Walking an antibody across the helical face of a glutamyl-tRNA reductase domain

The target was the dimerisation domain of a glutamyl-tRNA reductase, a tetrapyrrole biosynthesis protein from the TACK group of archaea. The enzyme family supplies an early precursor of haem and related pigments. The binder was an antibody Fv, with a heavy chain (H:) and a light chain (L:). All structures and binding outcomes described here came from computer prediction, not from laboratory measurement.

Target sequence: MLIIQCISVQQTLLKEIEESRTWIDREKEETTYKRDLQKRIELINWVLENMKNPDIQPCPLIESKMNEIIDKINQTDSILKADKLHSELRILDWILYQVCINEK

Starting binder, heavy then light chain: VH: EVKLVESGGGLVKPGGSLKLSCAASGFTLKYYAMSWVRQTPEKRLEWVVSINTDGSAKYLDSVKGRFTVSRDNARNILYLQMTSLRSEDTAMYFCARLEISGNGGFIAMEVWGAGTSVTVSS VL: DVLMTQTPLSLPVSLGDQASISCRSSQTLEDDDGNNFLDWFLQKPGQSPKLLIYKASSLYSGVPDRFSGSGSGTDFTLKISRVEAEDLGVYYCFQSLHDQRTFGGGTKLEIK

Modelled complex:
Amino acid sequence: MLIIQCISVQQTLLKEIEESRTWIDREKEETTYKRDLQKRIELINWVLENMKNPDIQPCPLIESKMNEIIDKINQTDSILKADKLHSELRILDWILYQVCINEK
Amino acid sequence: EVKLVESGGGLVKPGGSLKLSCAASGFTLKYYAMSWVRQTPEKRLEWVVSINTDGSAKYLDSVKGRFTVSRDNARNILYLQMTSLRSEDTAMYFCARLEISGNGGFIAMEVWGAGTSVTVSS
Amino acid sequence: DVLMTQTPLSLPVSLGDQASISCRSSQTLEDDDGNNFLDWFLQKPGQSPKLLIYKASSLYSGVPDRFSGSGSGTDFTLKISRVEAEDLGVYYCFQSLHDQRTFGGGTKLEIK
Repeated sequence: MLIIQCISVQQTLLKEIEESRTWIDREKEETTYKRDLQKRIELINWVLENMKNPDIQPCPLIESKMNEIIDKINQTDSILKADKLHSELRILDWILYQVCINEK
Repeated sequence: EVKLVESGGGLVKPGGSLKLSCAASGFTLKYYAMSWVRQTPEKRLEWVVSINTDGSAKYLDSVKGRFTVSRDNARNILYLQMTSLRSEDTAMYFCARLEISGNGGFIAMEVWGAGTSVTVSS
Repeated sequence: DVLMTQTPLSLPVSLGDQASISCRSSQTLEDDDGNNFLDWFLQKPGQSPKLLIYKASSLYSGVPDRFSGSGSGTDFTLKISRVEAEDLGVYYCFQSLHDQRTFGGGTKLEIK
């Protein structure tokens, strides 16, 4: 049961990487859209790599990273920096939803 | 799949109270700032309140002291408690997910619910 | 409070036309770093508002590139290069630099 659910989550995350790469390949210019897709792949890979370590609990890991990002948002007056951090937060929240919330 | 659903609107007499709910799904409410915005029968949009992740809130001056925003992160619900209601509070009330910077400047109100109607009438 | 004045109040167009909507504020919307806290929303009939443009000129994700925003300080413009049927509705500008955040009165984009 749990092993099958873990494989399903991994397959969902890997599919998202592949779809993001497809869209990146279509984007000829360096845009905010392309940047956000690249960050999505980076963060999903970060989660997948940490999930290889059985001592790491993925949900607390993701939540801890999200709290770090919220702290950075609250510390910056830079709109550009805050915009980037909000994008990362949304990506991590999506991952959290796949790994921790939808896994009922 | 990100969605906001407001409820709790209705018909109320002046001086009355209502508590609006905004149920969030597809995202984790506690990590986001949120806002309430209302639309009058004349179709004017008015910002009402924003609440940051730390619980700090800013209010439209005309509702300050009468309205209180709060959230229940465990249930993923944002609330707007309204008291001492006036006829000018008659509006469609929307909740919205809000991105802000550290100085409180709005970056975006990017996700909106469909709204819940409040009518304040004798 | 900051007064937000939109012109025109109603903008009749034919499909495929270019459209231009003005928003003027009674106070500057530009902060010390040059950021302009001016957003554009579209409300289609029977729907809630949807974000189109934030910080005067940044296109929100998923919004077609036929929409563009420009301007600074107190004078802002939303342009639609080729109007499509899905673009019809009421456009609102919104400022968030000043503590009492305010919307413009709206501009209705409609078919001639």

Residues are counted sequentially along each chain shown, not by an antibody numbering scheme. Those with a prefix belong to the binder; those without belong to the target.

The site was mostly helical, with a short loop around T76 and D77. It mixed nonpolar residues (M66, I70, I73, I79, A82, L89) with acids (D77, D83, D93) and the basic R90. In the starting model, CDR-H1 lay along M66, I70, L89, D93 and Y97. CDR-H3 reached I73, T76, D77, A82, D83, H86 and R90, while the light chain covered I79 and D83. Each candidate below changed the best design so far, called the parent.

1. The first candidate carried H:T28->K in CDR-H1. Predicted affinity fell far below that of the starting design, which remained the parent. H:T28 had hydrogen-bonded to D93 through both its backbone and its side chain. With lysine there, the model no longer placed the binder confidently, so no new contacts could be read. Opposite charges alone would have favored lysine near D93; perhaps the longer side chain did not fit where small threonine had sat.

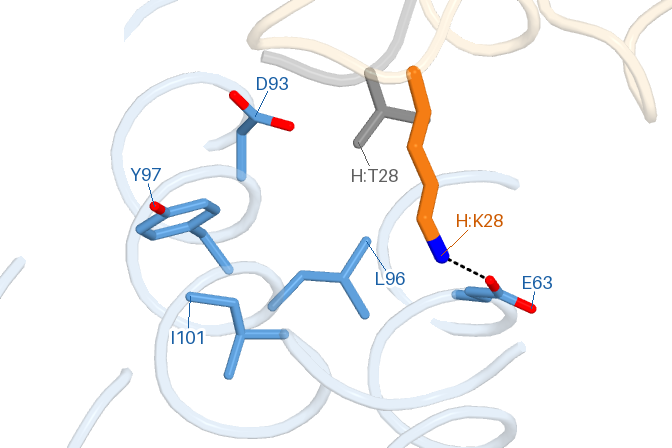
Close-up of H:T28->K, with the old side chain in gray, the new one in orange and target residues E63, D93, L96, Y97 and I101 in blue. The close-ups each come from a single predicted structure, whose polar contacts are dashed; the text follows the consensus of the predictions, so the two can differ.

2. Next came H:Y31->F + H:Y32->W, neighbors in CDR-H1. Predicted affinity increased, and this pair became the new parent. H:Y31 had packed against M66, I70 and L89; H:F31 packed against E63, M66 and I70. H:Y32 had contacted D93, and H:W32 kept a hydrogen bond there while also covering L89 and R90. Elsewhere, H:K30 gained a salt bridge with E63 and H:T28 touched L96, though H:I100 lost its backbone hydrogen bond to H86. The larger aromatic surface at 32 probably suited this partly nonpolar patch, but the two mutations were not separated.

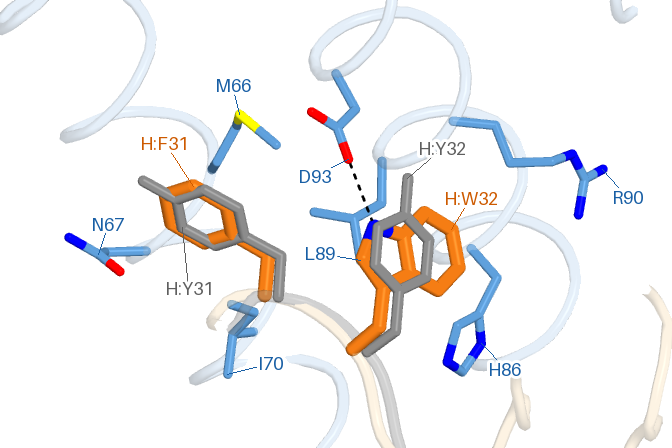
Close-up of H:Y31->F + H:Y32->W with target residues M66, N67, I70, H86, L89, R90 and D93.

3. Two glycines were replaced in H:G26->D (CDR-H1) + H:G102->T (CDR-H3). This candidate was expected to reduce affinity greatly, and the parent stood. H:G26 had made only slight contact with Y97, whereas the backbone of H:G102 had hydrogen-bonded with the backbones of I73 and T76. No trustworthy placement emerged for the double mutant. Adding a side chain where glycine had none may have disturbed the close approach at 102, but the pair leaves the blame unassigned.

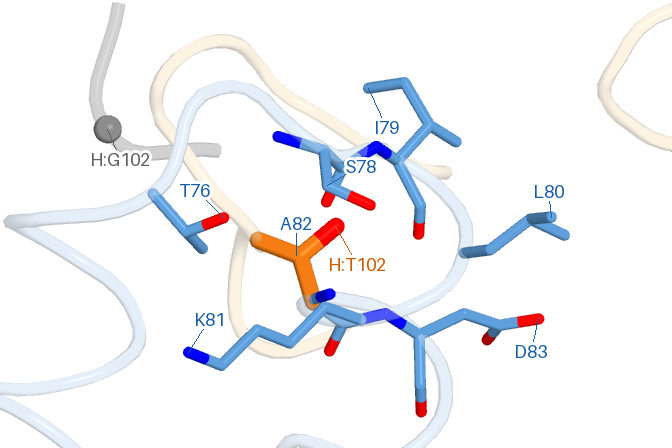
Close-up of H:G102->T, laid onto the earlier design's pose, with target residues T76, S78, I79, L80, K81, A82 and D83.

4. In CDR-H3, the mutations were H:E99->Q + H:S101->E. Predicted affinity dropped steeply, leaving the parent unchanged. H:E99 had formed a salt bridge with R90 and packed on H86, but its negative charge also sat near D83. H:S101 had only grazed I73, T76, I79 and A82. The modelled complex lost its confident arrangement. Glutamine gave up the charge that paired with R90, and glutamate brought a new one into a region containing D77 and D83; either could have contributed.

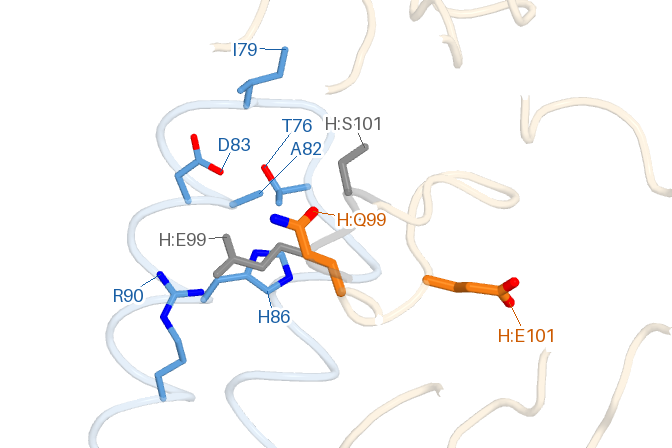
Close-up of H:E99->Q + H:S101->E with target residues T76, I79, A82, D83, H86 and R90.

5. A single mutation, H:F31->L, returned to CDR-H1. It was expected to reduce affinity by a large margin, so the parent kept phenylalanine. H:F31 had packed on E63, M66 and I70, and no reliable contacts could be assigned to the leucine. Both side chains are nonpolar, which suggests that the size and flat aromatic shape of phenylalanine mattered here.

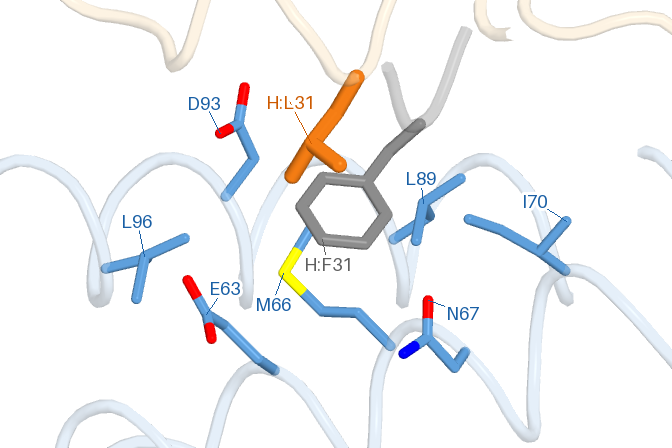
Close-up of H:F31->L with target residues E63, M66, N67, I70, L89, D93 and L96.

6. The mutations H:R97->F + H:S101->Q both fell in CDR-H3. Predicted affinity decreased sharply, and the parent was retained. H:R97 had lightly touched R90, another positive residue; H:F97 packed on it instead. H:Q101 made only marginal contact with N74. CDR-H1 picked up extra contacts with D93, L96 and I101, but H:G102 lost its bond to T76, H:I107 lost A82 and L:F37 lost I79. Those losses may have outweighed the gains, though the contacts do not show which mutation caused them.

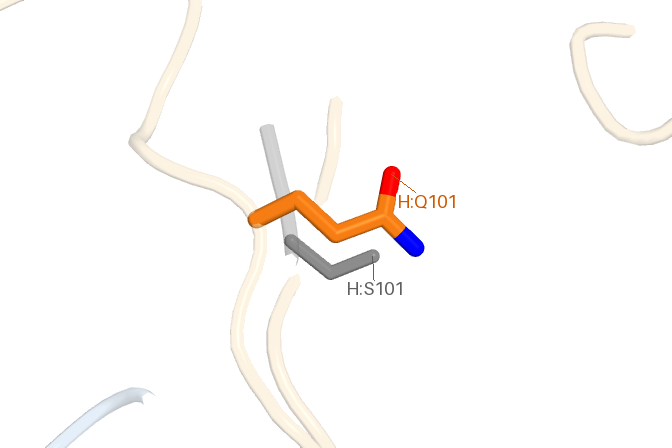
Close-up of H:S101->Q, with the old binder laid onto the new pose and no target residue close enough to be drawn.

7. With H:N103->D, another CDR-H3 position was tested alone. Predicted affinity fell, though less drastically than in the preceding candidate, and the parent stayed. H:N103 had packed against D77. The aspartate remained nearby but placed one negative charge beside another, and repulsion is the likely reason for the decline.

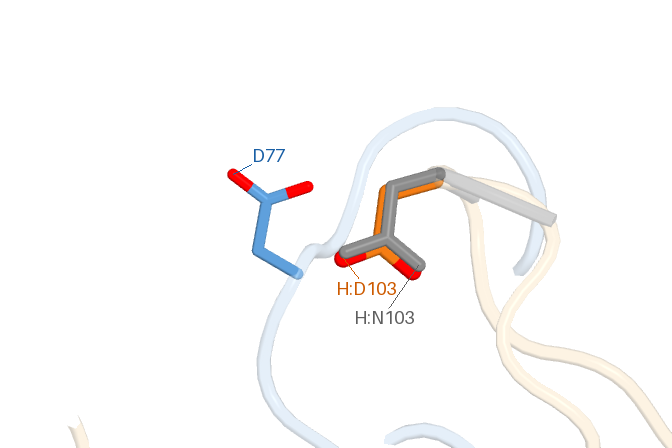
Close-up of H:N103->D with target residue D77.

8. Positions 99 and 101 changed again, now as H:E99->V + H:S101->N. This time predicted affinity rose, and the pair was carried forward into a new parent. H:V99 still packed on H86, giving up both the salt bridge with R90 and the unfavorable closeness to D83. The side chain of H:N101 hydrogen-bonded to the backbone of D77, a contact serine had lacked. H:I100 also packed on I73 and regained its backbone bond to H86, while H:I107 lost A82. An uncharged polar side chain at 101 seems to suit the loop, but the mutations were tested only together.

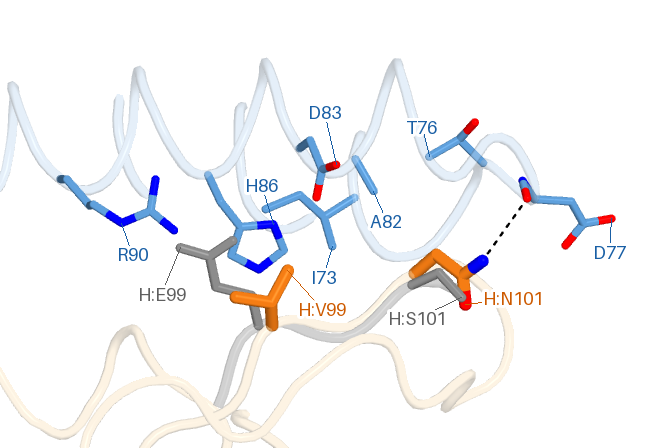
Close-up of H:E99->V + H:S101->N with target residues I73, T76, D77, A82, D83, H86 and R90.

9. On the light chain, L:S96->G altered CDR-L3. It was expected to enhance affinity, and it joined the parent. Neither serine nor glycine held a steady contact with the target. Elsewhere, L:K55 gained a salt bridge with D83, while H:I100 lost its contacts with I73 and H86. Any benefit was therefore indirect, and the contacts do not show how it arose.

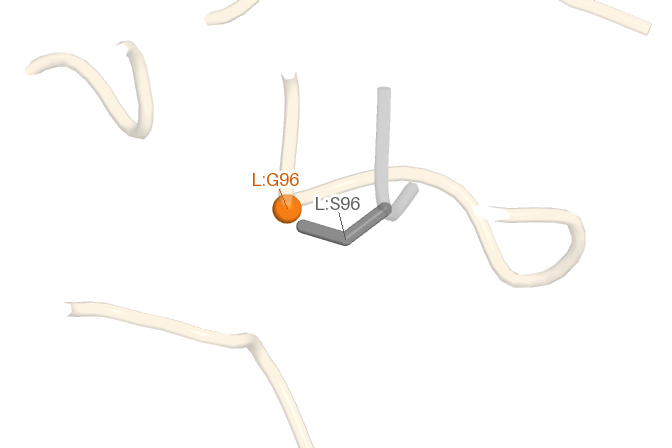
Close-up of L:S96->G, with no target residue close enough to be drawn.

10. This candidate combined H:W32->K in CDR-H1 + L:Y54->R in the light-chain framework. Predicted affinity collapsed, and the parent was kept. H:W32 had packed on H86, L89 and R90 and hydrogen-bonded to D93; L:Y54 had packed on and hydrogen-bonded to D83. Neither replacement had a dependable modelled position. Lysine would have removed the aromatic surface and put positive charge near R90, a plausible cause, but the effect of L:R54 cannot be separated.

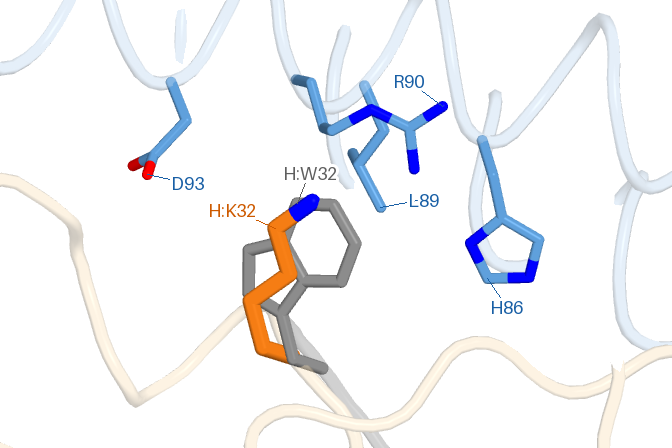
Close-up of H:W32->K with target residues H86, L89, R90 and D93.

11. Two lysines were replaced by H:K30->N (CDR-H1) + L:K55->I (CDR-L2). Predicted affinity decreased, and the parent was unchanged. H:K30 had formed a salt bridge with E63, but H:N30 had no steady contact. L:K55 had paired with D83 and packed on I79; isoleucine kept only the packing. Losing two charge pairs with target acids offers a simple explanation, without showing which counted more.

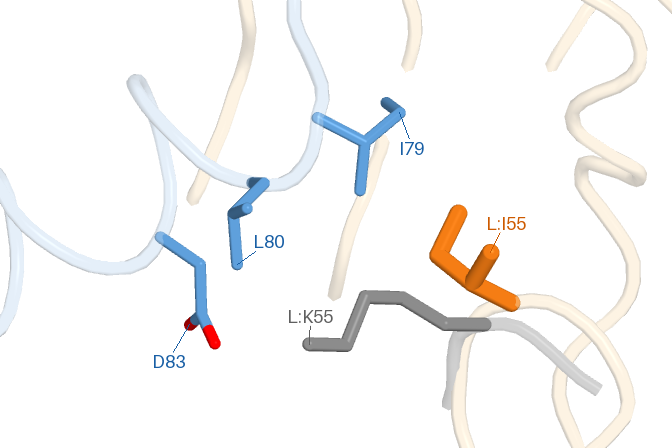
Close-up of L:K55->I with target residues I79, L80 and D83.

12. H:G26->S revisited the start of CDR-H1. Predicted affinity stayed about the same, so the parent was not replaced. The backbone of H:G26 had hydrogen-bonded to Y97, while H:S26 merely brushed that residue. This bond apparently contributed little, and a small side chain was tolerated.

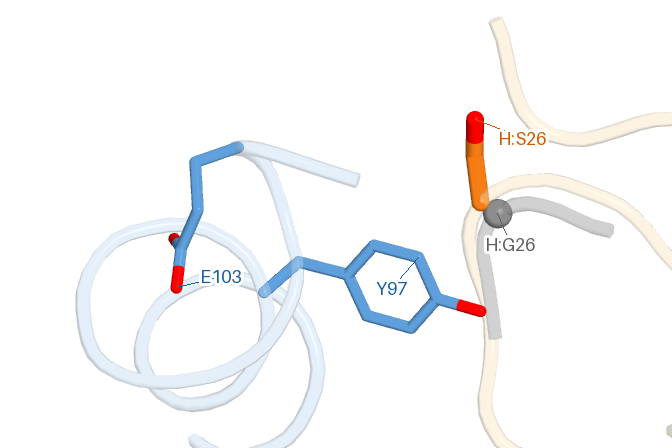
Close-up of H:G26->S with target residues Y97 and E103.

13. The next mutations were H:N101->I in CDR-H3 + L:N35->V in CDR-L1. Predicted affinity was far lower, and the parent held. H:I101 packed on D77 and A82 but could not replace asparagine's side-chain hydrogen bond to the D77 backbone. L:V35 still packed on I79, as L:N35 had. New hydrogen bonds from H:N52 and H:T53 to N74 did not rescue the design. Loss of the polar contact at 101 is a reasonable suspect, not an isolated cause.

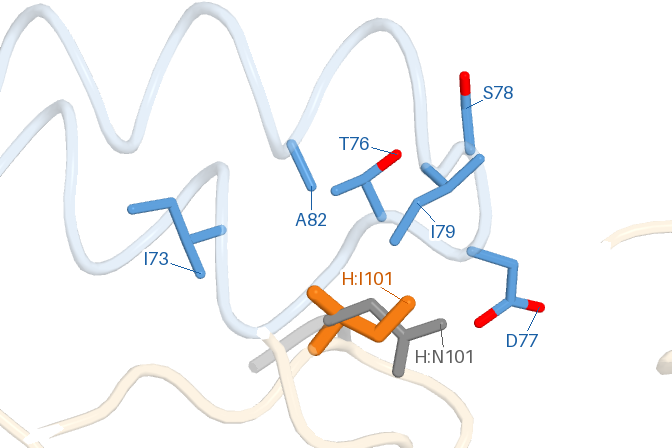
Close-up of H:N101->I with target residues I73, T76, D77, S78, I79 and A82.

14. H:F27->L tested a CDR-H1 residue beside H:T28. There was essentially no change in predicted affinity, and the parent remained. Phenylalanine and leucine both used their backbone to hydrogen-bond to Y97. Since that contact did not depend on the side chain, the neutral result made sense.

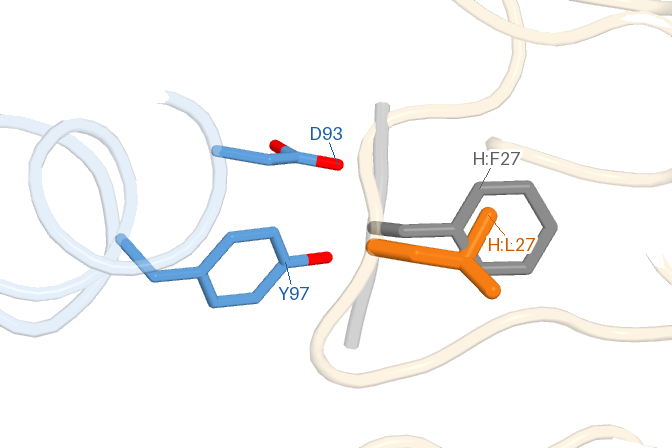
Close-up of H:F27->L with target residues D93 and Y97.

15. In CDR-H3, H:R97->L was joined by H:G102->R. The combination was expected to reduce affinity severely, so the parent went on unaltered. Leucine removed the like charge near R90 but barely contacted it. H:R102 packed on N74, Q75 and T76 and kept the backbone bond to T76, yet lost the one to I73; H:N101 also stopped packing on D77. The bulk of arginine in place of glycine may have disturbed this close contact, although H:L97 could have contributed.

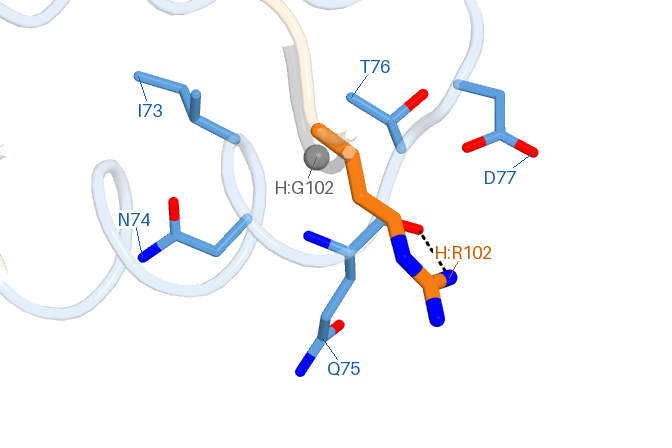
Close-up of H:G102->R with target residues I73, N74, Q75, T76 and D77.

16. H:F27->Q put a polar side chain at the position just discussed. Predicted affinity was again about level with the parent, which was kept. The backbone hydrogen bond to Y97 persisted, consistent with a side chain that had little direct role.

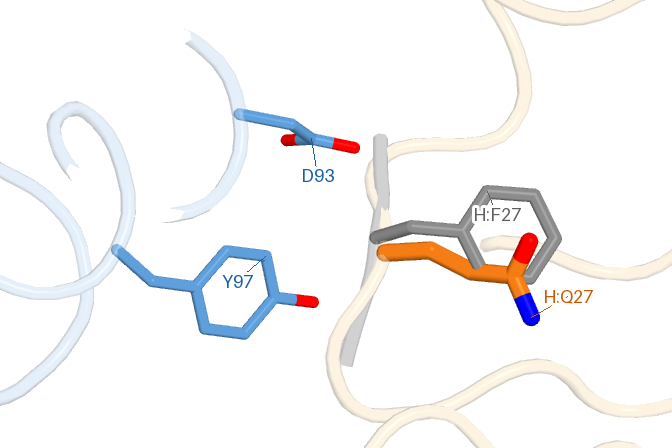
Close-up of H:F27->Q with target residues D93 and Y97.

17. Position 27 changed once more in H:F27->I + H:E110->V, the second mutation lying in CDR-H3. Predicted affinity fell heavily, and the parent survived. H:F27 had offered its backbone bond to Y97, and H:E110 a salt bridge with R90; the mutant had no confidently modelled interface. Valine cannot form that charge pair, so its loss is the likelier cause, but isoleucine at 27 was never tested alone.

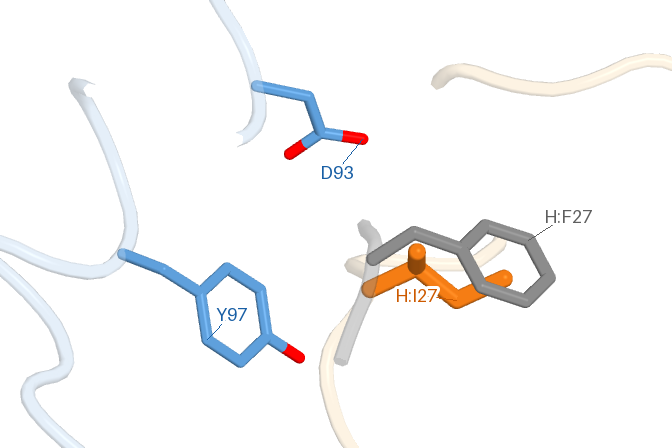
Close-up of H:F27->I, laid onto the earlier design's pose, with target residues D93 and Y97.

18. H:T28->K came back, accompanied by H:I107->K in CDR-H3. Predicted affinity was much reduced, and the parent stayed in place. H:T28 had hydrogen-bonded to D93 and packed on L96, while H:I107 had packed on I79. Again the model gave no settled binding arrangement. Lysine at 28 had already fared badly alone, and a charged side chain is a poor match for nonpolar I79, so both changes may have hurt.

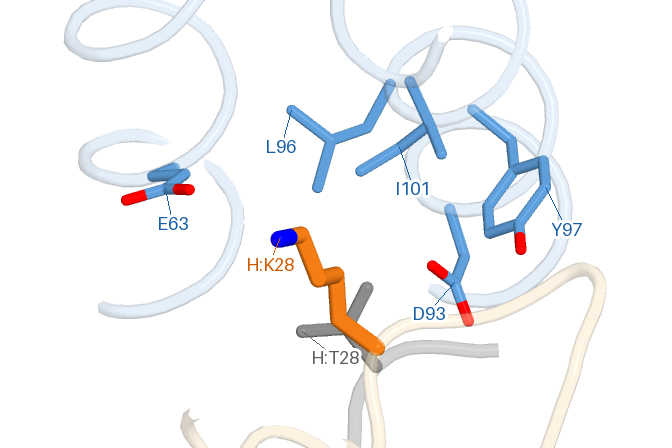
Close-up of H:T28->K with target residues E63, D93, L96, Y97 and I101.

The best design overall was therefore the parent established by candidate 9. It combined H:Y31->F, H:Y32->W, H:E99->V, H:S101->N and L:S96->G, and its predicted affinity was far above that of the starting binder.

Final binder, heavy then light chain: VH: EVKLVESGGGLVKPGGSLKLSCAASGFTLKFWAMSWVRQTPEKRLEWVVSINTDGSAKYLDSVKGRFTVSRDNARNILYLQMTSLRSEDTAMYFCARLVINGNGGFIAMEVWGAGTSVTVSS VL: DVLMTQTPLSLPVSLGDQASISCRSSQTLEDDDGNNFLDWFLQKPGQSPKLLIYKASSLYSGVPDRFSGSGSGTDFTLKISRVEAEDLGVYYCFQGLHDQRTFGGGTKLEIK

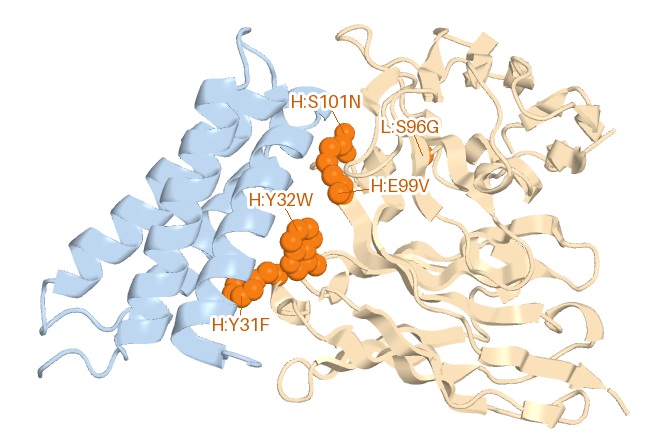
The whole final complex, with the target in pale blue, the binder in pale orange and the side chains that differ from the start as orange spheres.

For this target, the predictions favored an aromatic CDR-H1 set against the helices. Phenylalanine at H:31 covered M66 and I70, and leucine did not substitute for it. Tryptophan at H:32 covered H86, L89 and R90 while bonding to D93. Small threonine at H:28 suited D93 better than lysine did, whereas the side chain at H:27 mattered little when leucine or glutamine was tried alone.

In CDR-H3, the predictions favored a nonpolar residue at H:99 together with asparagine at H:101, glycine at H:102 and uncharged asparagine at H:103. Both larger residues tried at H:102 came in losing pairs, so the case for glycine is suggestive. H:I107 against I79 and H:E110 paired with R90 also look worth keeping, though each was tested only in combination.

Lysines at H:30 and L:55 matched the acids E63 and D83, and L:Y54 also served D83. The main things to avoid were extra negative charge beside D77, bulk at H:102, and the loss of aromatic surface from CDR-H1.